# Editing a nanobody against a DUF3299 protein

The target is a DUF3299 domain-containing protein from Acetobacteraceae.

Target sequence: MTARMAAMFGLVLVAAGAAAAQEGELWEPATTTAMAITGRVTFAPDRITFGNRASLPLEPAGEIPNFRAEGQRVTAALYRVTEPANPVLLRGSRLCAQGRPVRAIVVWQPPPIGAAPPGPSRAMAAFSSQTTPQEAEAAGSCGTFHYEVPQPRGPR

Starting nanobody, numbered sequentially along the chain: QVQLVESGGGLVQPGGSLRLSCAASGFTISKATMYWVRQAPGKGPEWLSHMAAKGNETKYTDSVKGRFTISRDNAKNTLYLQMNSLKPDDTAVYYCVAFLILRGLGTYWGQGTQVTVSS

Here is the predicted structure of the unmutated complex.
Amino acid sequence: MTARMAAMFGLVLVAAGAAAAQEGELWEPATTTAMAITGRVTFAPDRITFGNRASLPLEPAGEIPNFRAEGQRVTAALYRVTEPANPVLLRGSRLCAQGRPVRAIVVWQPPPIGAAPPGPSRAMAAFSSQTTPQEAEAAGSCGTFHYEVPQPRGPR
Amino acid sequence: QVQLVESGGGLVQPGGSLRLSCAASGFTISKATMYWVRQAPGKGPEWLSHMAAKGNETKYTDSVKGRFTISRDNAKNTLYLQMNSLKPDDTAVYYCVAFLILRGLGTYWGQGTQVTVSS
Repeated sequence: MTARMAAMFGLVLVAAGAAAAQEGELWEPATTTAMAITGRVTFAPDRITFGNRASLPLEPAGEIPNFRAEGQRVTAALYRVTEPANPVLLRGSRLCAQGRPVRAIVVWQPPPIGAAPPGPSRAMAAFSSQTTPQEAEAAGSCGTFHYEVPQPRGPR
Repeated sequence: QVQLVESGGGLVQPGGSLRLSCAASGFTISKATMYWVRQAPGKGPEWLSHMAAKGNETKYTDSVKGRFTISRDNAKNTLYLQMNSLKPDDTAVYYCVAFLILRGLGTYWGQGTQVTVSS
């Protein structure tokens, strides 16, 4: 007499996600301009989300190796806004002037100001131009914003 | 997938030396700003040194200047921290941190390696 034992499959469903939104990096505003306009930002290569939850879809578009910002040259990351828009942000503000959609965002690490090593920080500039910008003040610039990346309390 | 794996920690006498290594995978180390950070018990993280992605620009916090040296080997995709003239106050967990800008944007931490300086 053969007893058939039904094997119970523990079904471990790994959800085949839609294109997983990459976990965003949290940016705390470090300047009055960033505090007043964007607030806290969640930045991912595929989306930037502002403090009032407005967002813009992004696509990485390469590096700008000699991008000029604040009198210095840095390697910057270019992101195209795949659905150009100029949403209302904090206090009724916008990144660009009315009627000018945001078409690109450039991100870099600001150069250190003192002798000590900086903690993690981000700066960004928004642009209403399709042309790849070579500087933060290029044509179509809508402004520059500065952030700190919050430090973890330590590994668990 | 980005990974950072520290090694080279241990127990050492005051005045001794250690060399920490940080093996990186999932990105090219020369395209990131790399940091060494330590956290002593009951204290917040202390950002010790960094090496910029472009060129060999380095910075050090005052407490380690002249004693610690950050370096990298791009062929081995590895970051180093040479620690000389170690003091009991250098006792901490030491972390390698990568700060990526494009593709895989984020701040990535290794697991840490313990350094204990004690008689």

All structures and outcomes here are computed predictions, and none has been measured.

Mutant 1. With histidine in place of Lys54 in the binder's CDR2, the predicted interaction is essentially undisturbed. The lysine hydrogen-bonds to the target's Asn66, while histidine gives up that bond and only grazes Glu63 and Thr75. The bond seems to be worth little, and the starting design remains the current lead.

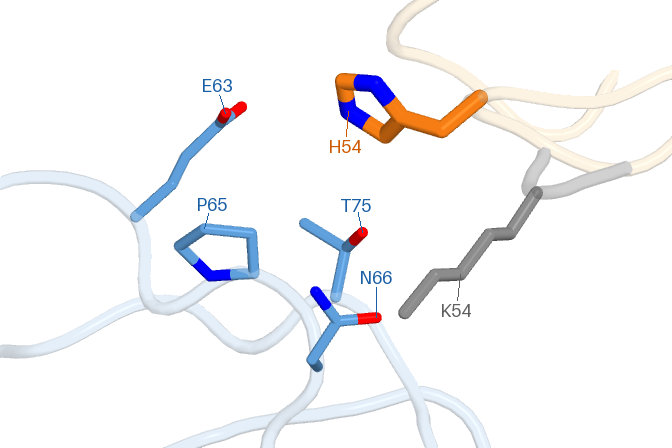
Histidine in place of Lys54 near the target's Glu63, Asn66 and Thr75, with the old side chain gray, the new one orange and target residues blue. Throughout, dashed lines are the polar contacts of just the one model drawn; the text goes by what most predictions agree on, which may be fewer bonds.

Mutant 2. The predicted effect of valine in place of Lys54 is that binding gets neither stronger nor weaker. Valine cannot hydrogen-bond through its side chain, and it rests against the target's Thr75 instead of reaching Asn66. A small nonpolar contact apparently serves as well as the polar one, so the lead stays.

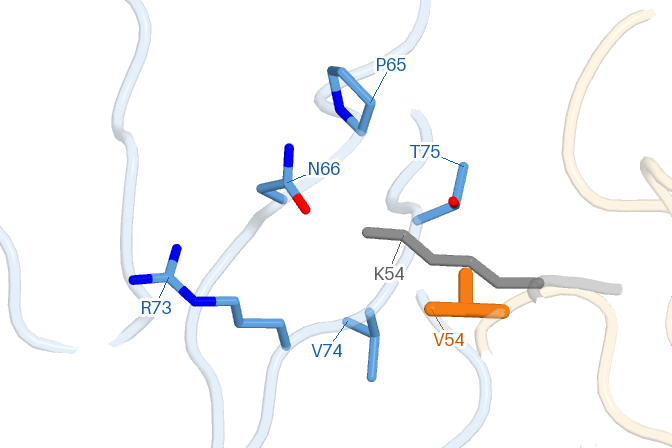
Valine in place of Lys54, with the target's Asn66, Val74 and Thr75.

Mutant 3. Isoleucine in place of Leu102 and lysine in place of Tyr108, both in CDR3, produce looser predicted binding than the current lead. Leu102 lies against the target's Gly62, Glu63 and Ala77, whereas Tyr108 has no steady partner. The mutant has no reliable placement on the target. Isoleucine branches closer to the backbone and may fit poorly, but either edit could be responsible.

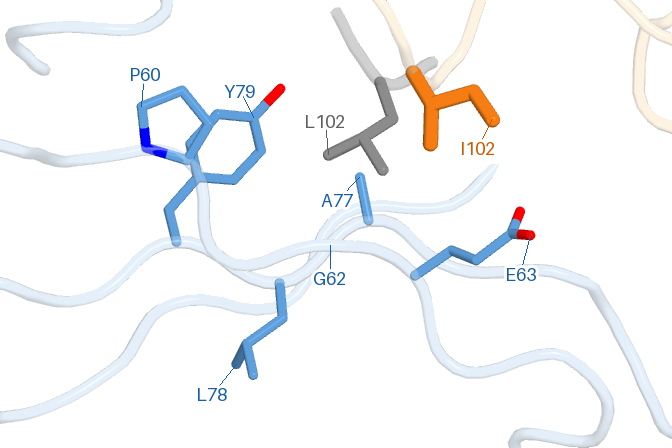
Isoleucine in place of Leu102, with the target's Gly62, Glu63, Ala77 and Tyr79.

Mutant 4. The form of the binder with tyrosines in place of Phe99 and Leu105 is predicted to grip the target less tightly. In the lead, Phe99 nestles among the target's Gln109, Pro120, Ser121, Arg122 and Val149, and Leu105 touches its Phe43. Each edit brings a hydroxyl, which can be costly to bury without a partner. The mutant's position is too uncertain to show whether that happens at either site.

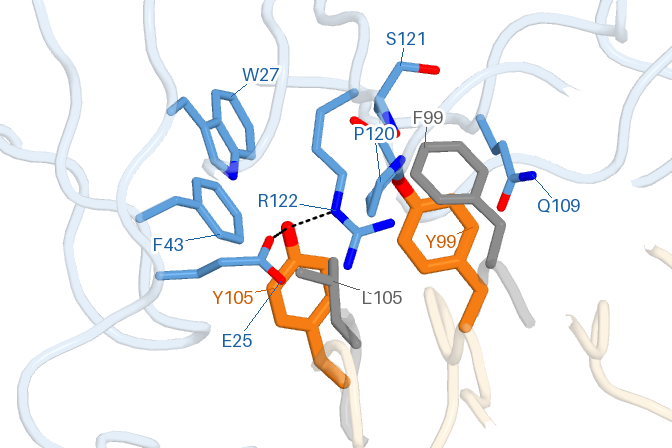
Tyrosines in place of Phe99 and Leu105, with the target's Phe43, Gln109, Pro120 and Arg122.

Mutant 5. Here the edits are isoleucine in place of Lys54 and arginine in place of Leu105, and the predicted verdict is destabilizing. The lead's contacts with the target's Asn66 and Phe43 give way to an unresolved arrangement. Since position 54 has already accepted valine, suspicion falls on the arginine, which puts a charge where a hydrocarbon side chain met an aromatic ring. The pairing leaves that unproven.

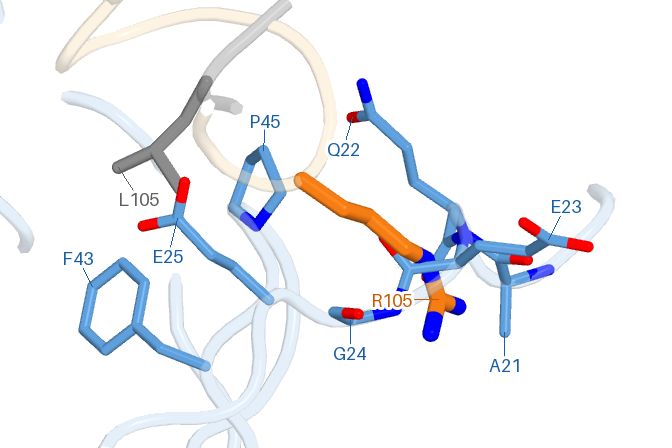
Arginine in place of Leu105, laid onto the earlier design's pose, near the target's Glu25, Phe43 and Pro45.

Mutant 6. With tryptophan in place of Phe99 and aspartate in place of Tyr108, the modelled interaction is undermined. No dependable binding geometry emerges. Tryptophan may be too bulky for the space phenylalanine fills between the target's Gln109, Pro120 and Arg122. Tyr108 has no lasting target contact to lose, but an aspartate there could still disturb the binder's own loop.

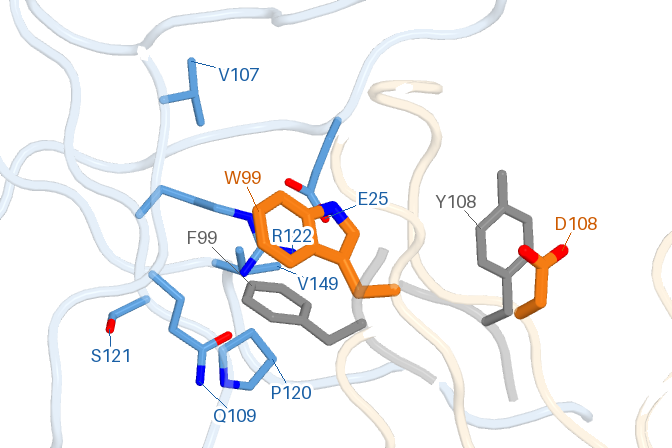
Tryptophan in place of Phe99 and aspartate in place of Tyr108, with the target's Gln109, Pro120, Arg122 and Val149.

Mutant 7. The predicted effect of alanine in place of Leu105 is weaker binding. Alanine keeps only a methyl group where leucine reaches the target's Phe43, and the complex no longer settles into a clear arrangement. This edit comes alone, so it suggests that nonpolar bulk at position 105 helps anchor CDR3.

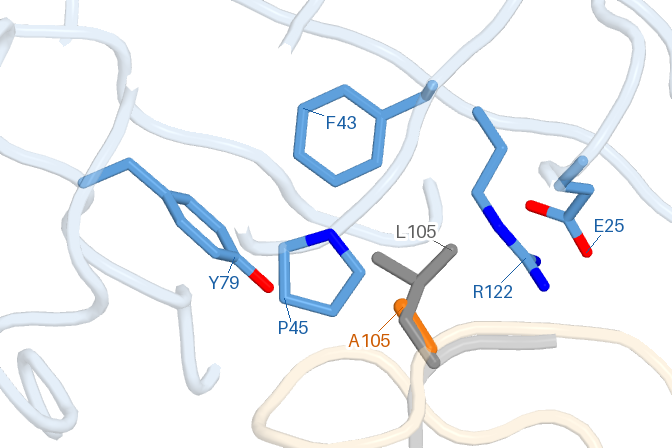
Alanine in place of Leu105, with the target's Phe43, Pro45 and Tyr79.

Mutant 8. Lysine in place of the binder's Thr107, compared with the current lead, produces looser predicted binding. Threonine hydrogen-bonds to the target's Glu25 through both backbone and side chain. Lysine might seem a natural partner for a glutamate, yet it leaves the docking uncertain. A short hydroxyl side chain probably suits the spacing better than a long, flexible, charged one.

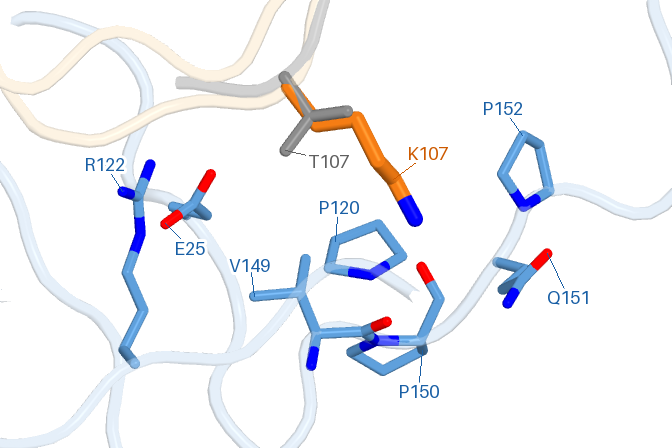
Lysine in place of Thr107, laid onto the earlier design's pose, with the target's Glu25, Arg122 and Val149.

Mutant 9. The binder with histidine in place of Lys54 and phenylalanine in place of Leu105 is predicted to grip the target more tightly. Where leucine touched only the target's Phe43, the ring also meets Glu25, Pro45 and Arg122. Its CDR3 neighbors gain too, with Ile101 reaching the target's Thr75 and Leu102 reaching Pro60 and Tyr79. His54 trades the Asn66 bond for contact with Thr75. Histidine alone was neutral, so the likely source of the gain is the ring filling this patch more completely. Both edits carry forward into the new current lead.

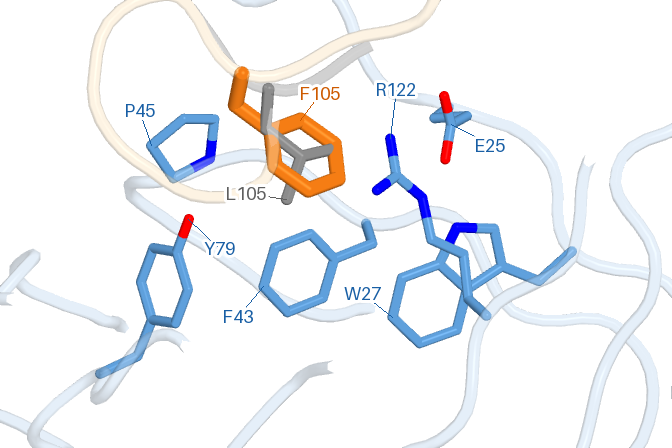
Phenylalanine in place of Leu105, with the target's Glu25, Phe43, Pro45 and Arg122.

Mutant 10. This one has histidine in place of Ile101 and aspartate in place of Phe105, and the computed verdict is strongly destabilizing. In the lead, Ile101 lies along the target's Thr75, Ala76 and Ala77, with its backbone hydrogen-bonded to Tyr79. The edits make both nonpolar anchors polar, and aspartate would bring negative charge close to the target's Glu25. Either could explain why no trustworthy complex forms.

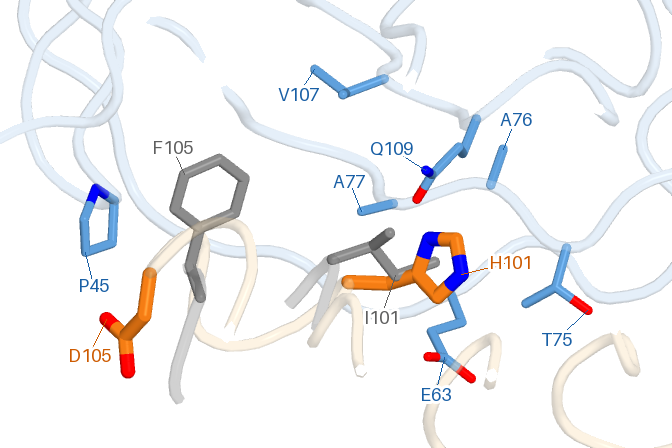
Histidine in place of Ile101 and aspartate in place of Phe105, with the target's Pro45, Thr75, Ala76 and Ala77.

Mutant 11. With glycine in place of Tyr35 in CDR1 and alanine in place of Phe105, the predicted interaction is badly undermined. The edits remove both the tyrosine that hydrogen-bonds to the target's Gln109 and the ring that covers its Phe43 and Pro45, leaving the binder without a definite seat. Alanine at 105 was already unfavorable by itself, so this says little about Tyr35.

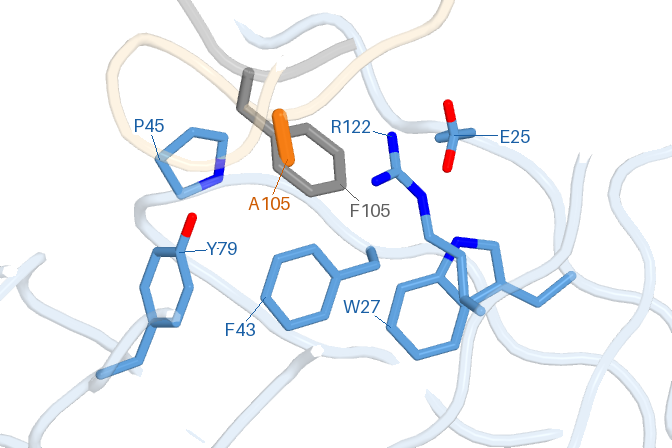
Alanine in place of Phe105, laid onto the earlier design's pose, with the target's Glu25, Phe43, Pro45 and Arg122.

Mutant 12. The expected effect of threonine in place of Ile101 and asparagine in place of Gly106 is much weaker binding in the predicted complex. Threonine keeps isoleucine's branching but offers less nonpolar surface to the target's Ala76 and Ala77. Gly106 only skims the target's Glu25 and Arg122, though a side chain there might crowd the loop. With the mutant's placement in doubt, the two effects cannot be separated.

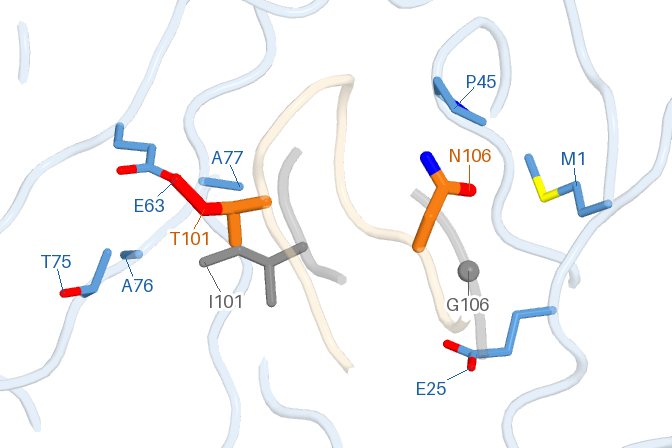
Threonine in place of Ile101 and asparagine in place of Gly106, with the target's Glu25, Thr75, Ala76 and Ala77.

Mutant 13. Glutamate in place of Ile101 and valine in place of Leu102 produce far looser modelled binding than the current lead. The original pair covers a target surface that includes Pro60, Gly62, Glu63, Ala77 and Tyr79, and the mutant finds no convincing fit. Glutamate would put a charge against the target's alanines and near its Glu63, while valine shortens the reach of position 102. Both are plausible costs.

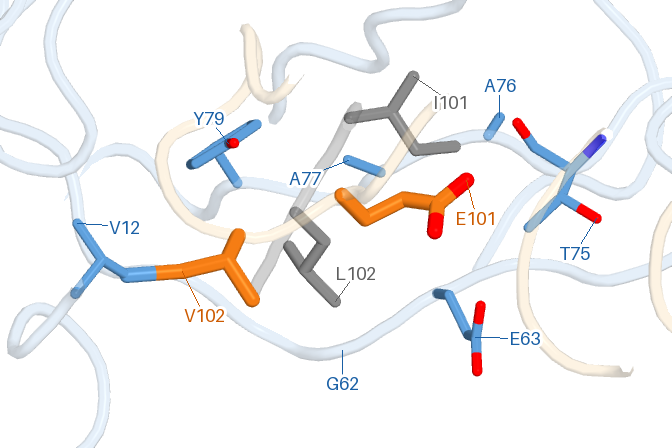
Glutamate in place of Ile101 and valine in place of Leu102, with the target's Gly62, Glu63, Ala77 and Tyr79.

Mutant 14. The form with asparagine in place of Leu100 is predicted to grip the target far less tightly. Leu100 engages the target only through a backbone hydrogen bond to Arg122, which asparagine could in principle keep, yet the binder loses its well-defined position. The contacts do not explain this. Perhaps the leucine side chain supports the shape of CDR3 from within the binder.

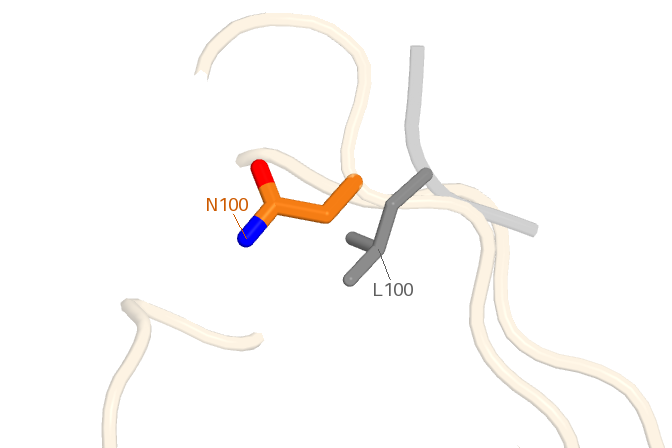
Asparagine in place of Leu100, with no target residue close enough to be drawn.

Mutant 15. The edits are serine in place of His54 and glutamate in place of Leu100, and the predicted verdict is heavily destabilizing. Neither the histidine's contact with the target's Thr75 nor the backbone bond to Arg122 can be traced in the poorly defined result. Position 54 has been tolerant and position 100 has not, so glutamate is the likelier cause, although serine is untested alone.

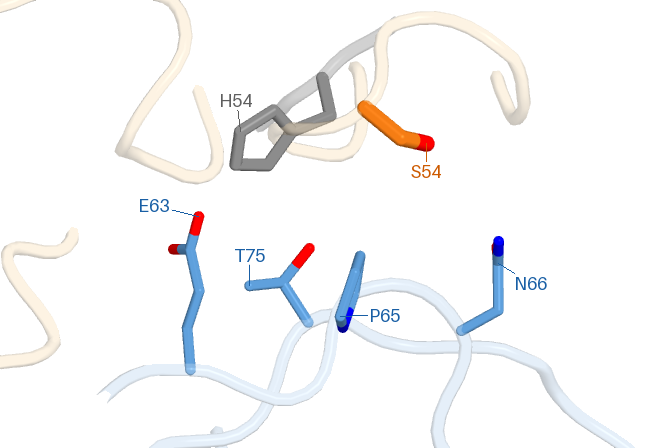
Serine in place of His54, with the target's Glu63, Asn66 and Thr75.

Mutant 16. With lysine back in place of His54, the predicted interaction is about unchanged. Contact with the target's Thr75 gives way to the original hydrogen bond with Asn66. This mutant differs from the starting design only by Phe105, which supports crediting that residue for the gain in mutant 9. The current lead keeps its histidine.

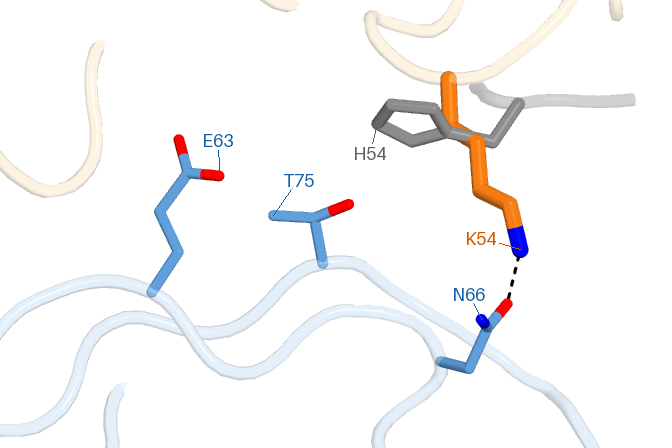
Lysine in place of His54, with the target's Glu63, Asn66 and Thr75.

Mutant 17. The computed effect of phenylalanine in place of Gly106 is far weaker binding. Glycine makes only glancing contact with the target's Glu25 and Arg122, and adding a ring yields no credible docking. There may be no room beside the binder's Phe105, or the loop may need a backbone shape that glycine adopts most easily.

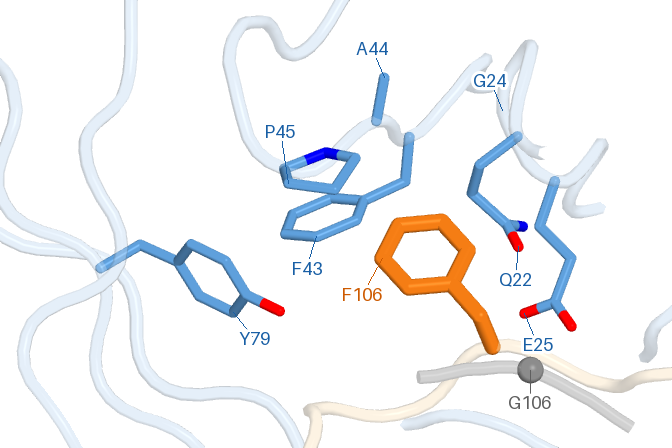
Phenylalanine in place of Gly106, with the target's Glu25, Phe43 and Pro45.

Mutant 18. Valine in place of His50 in CDR2, compared with the current lead, produces much tighter predicted binding. Histidine touches the target's Pro112 and Pro117, while valine sits against Pro112 and Pro118. Around it, the binder's Tyr35 gains contact with the target's Gly119, Ala52 with Pro112, and Lys59 with Ala116. In exchange, Tyr35 loses its hydrogen bond to Gln109, Phe99 leaves Ser121, and Ile101 leaves Thr75. A smaller, nonpolar side chain plausibly lets this proline-rich target loop settle more snugly against the binder. The edit is kept.

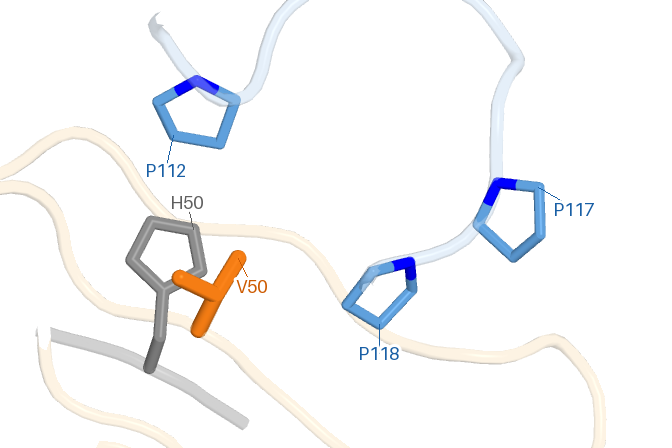
Valine in place of His50, with the target's Pro112, Pro117 and Pro118.

The best design overall is mutant 18, which carries Val50, His54 and Phe105. It has a confidently modelled interface and is predicted to bind far better than the starting nanobody.

Final sequence: QVQLVESGGGLVQPGGSLRLSCAASGFTISKATMYWVRQAPGKGPEWLSVMAAHGNETKYTDSVKGRFTISRDNAKNTLYLQMNSLKPDDTAVYYCVAFLILRGFGTYWGQGTQVTVSS

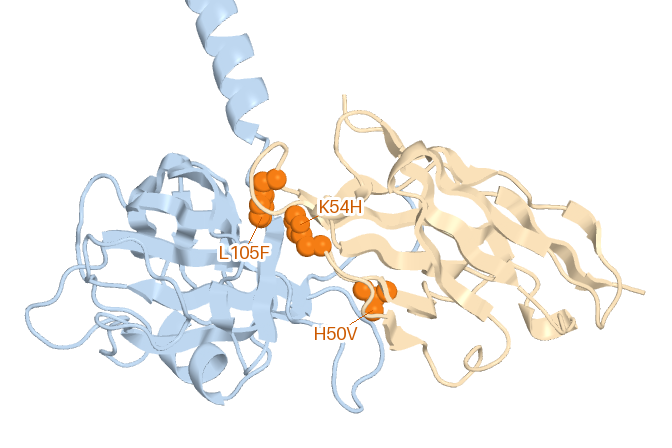
The whole final complex, with the target pale blue, the binder pale orange and the side chains that differ from the start as orange spheres.

So what does this target want? The predictions favor nonpolar side chains sized to their sites. The clearest cases are phenylalanine at binder position 105, over the target's Phe43 and Pro45, and the compact valine at 50, against its Pro112 and Pro118. The binder's Phe99, Ile101 and Leu102 carry much of the remaining CDR3 interface. They look worth keeping, although they were only ever changed alongside other edits.

Around those anchors, the predictions favor well-placed hydrogen bonds. In the final model, the binder's Thr107 bonds to the target's Glu25, the backbones of Leu100 and Gly106 to Arg122, and the backbone of Ile101 to Tyr79. The binder's Tyr35 and Lys59 hold the backbone of the proline-rich loop, and its framework Trp47 lies against the target's Gly119, Pro120 and Gln151. Position 54 allows some freedom, with lysine, histidine and valine faring about equally.

The predictions argue against shrinking position 105, making 100 polar, adding bulk at 106 or swapping the threonine at 107 for lysine. Every mutant that put a charged residue into CDR3 also fared worse, though most carried a second edit. Even a CDR3 side chain with little or no target contact may matter, so an apparently idle position should not be assumed free to change.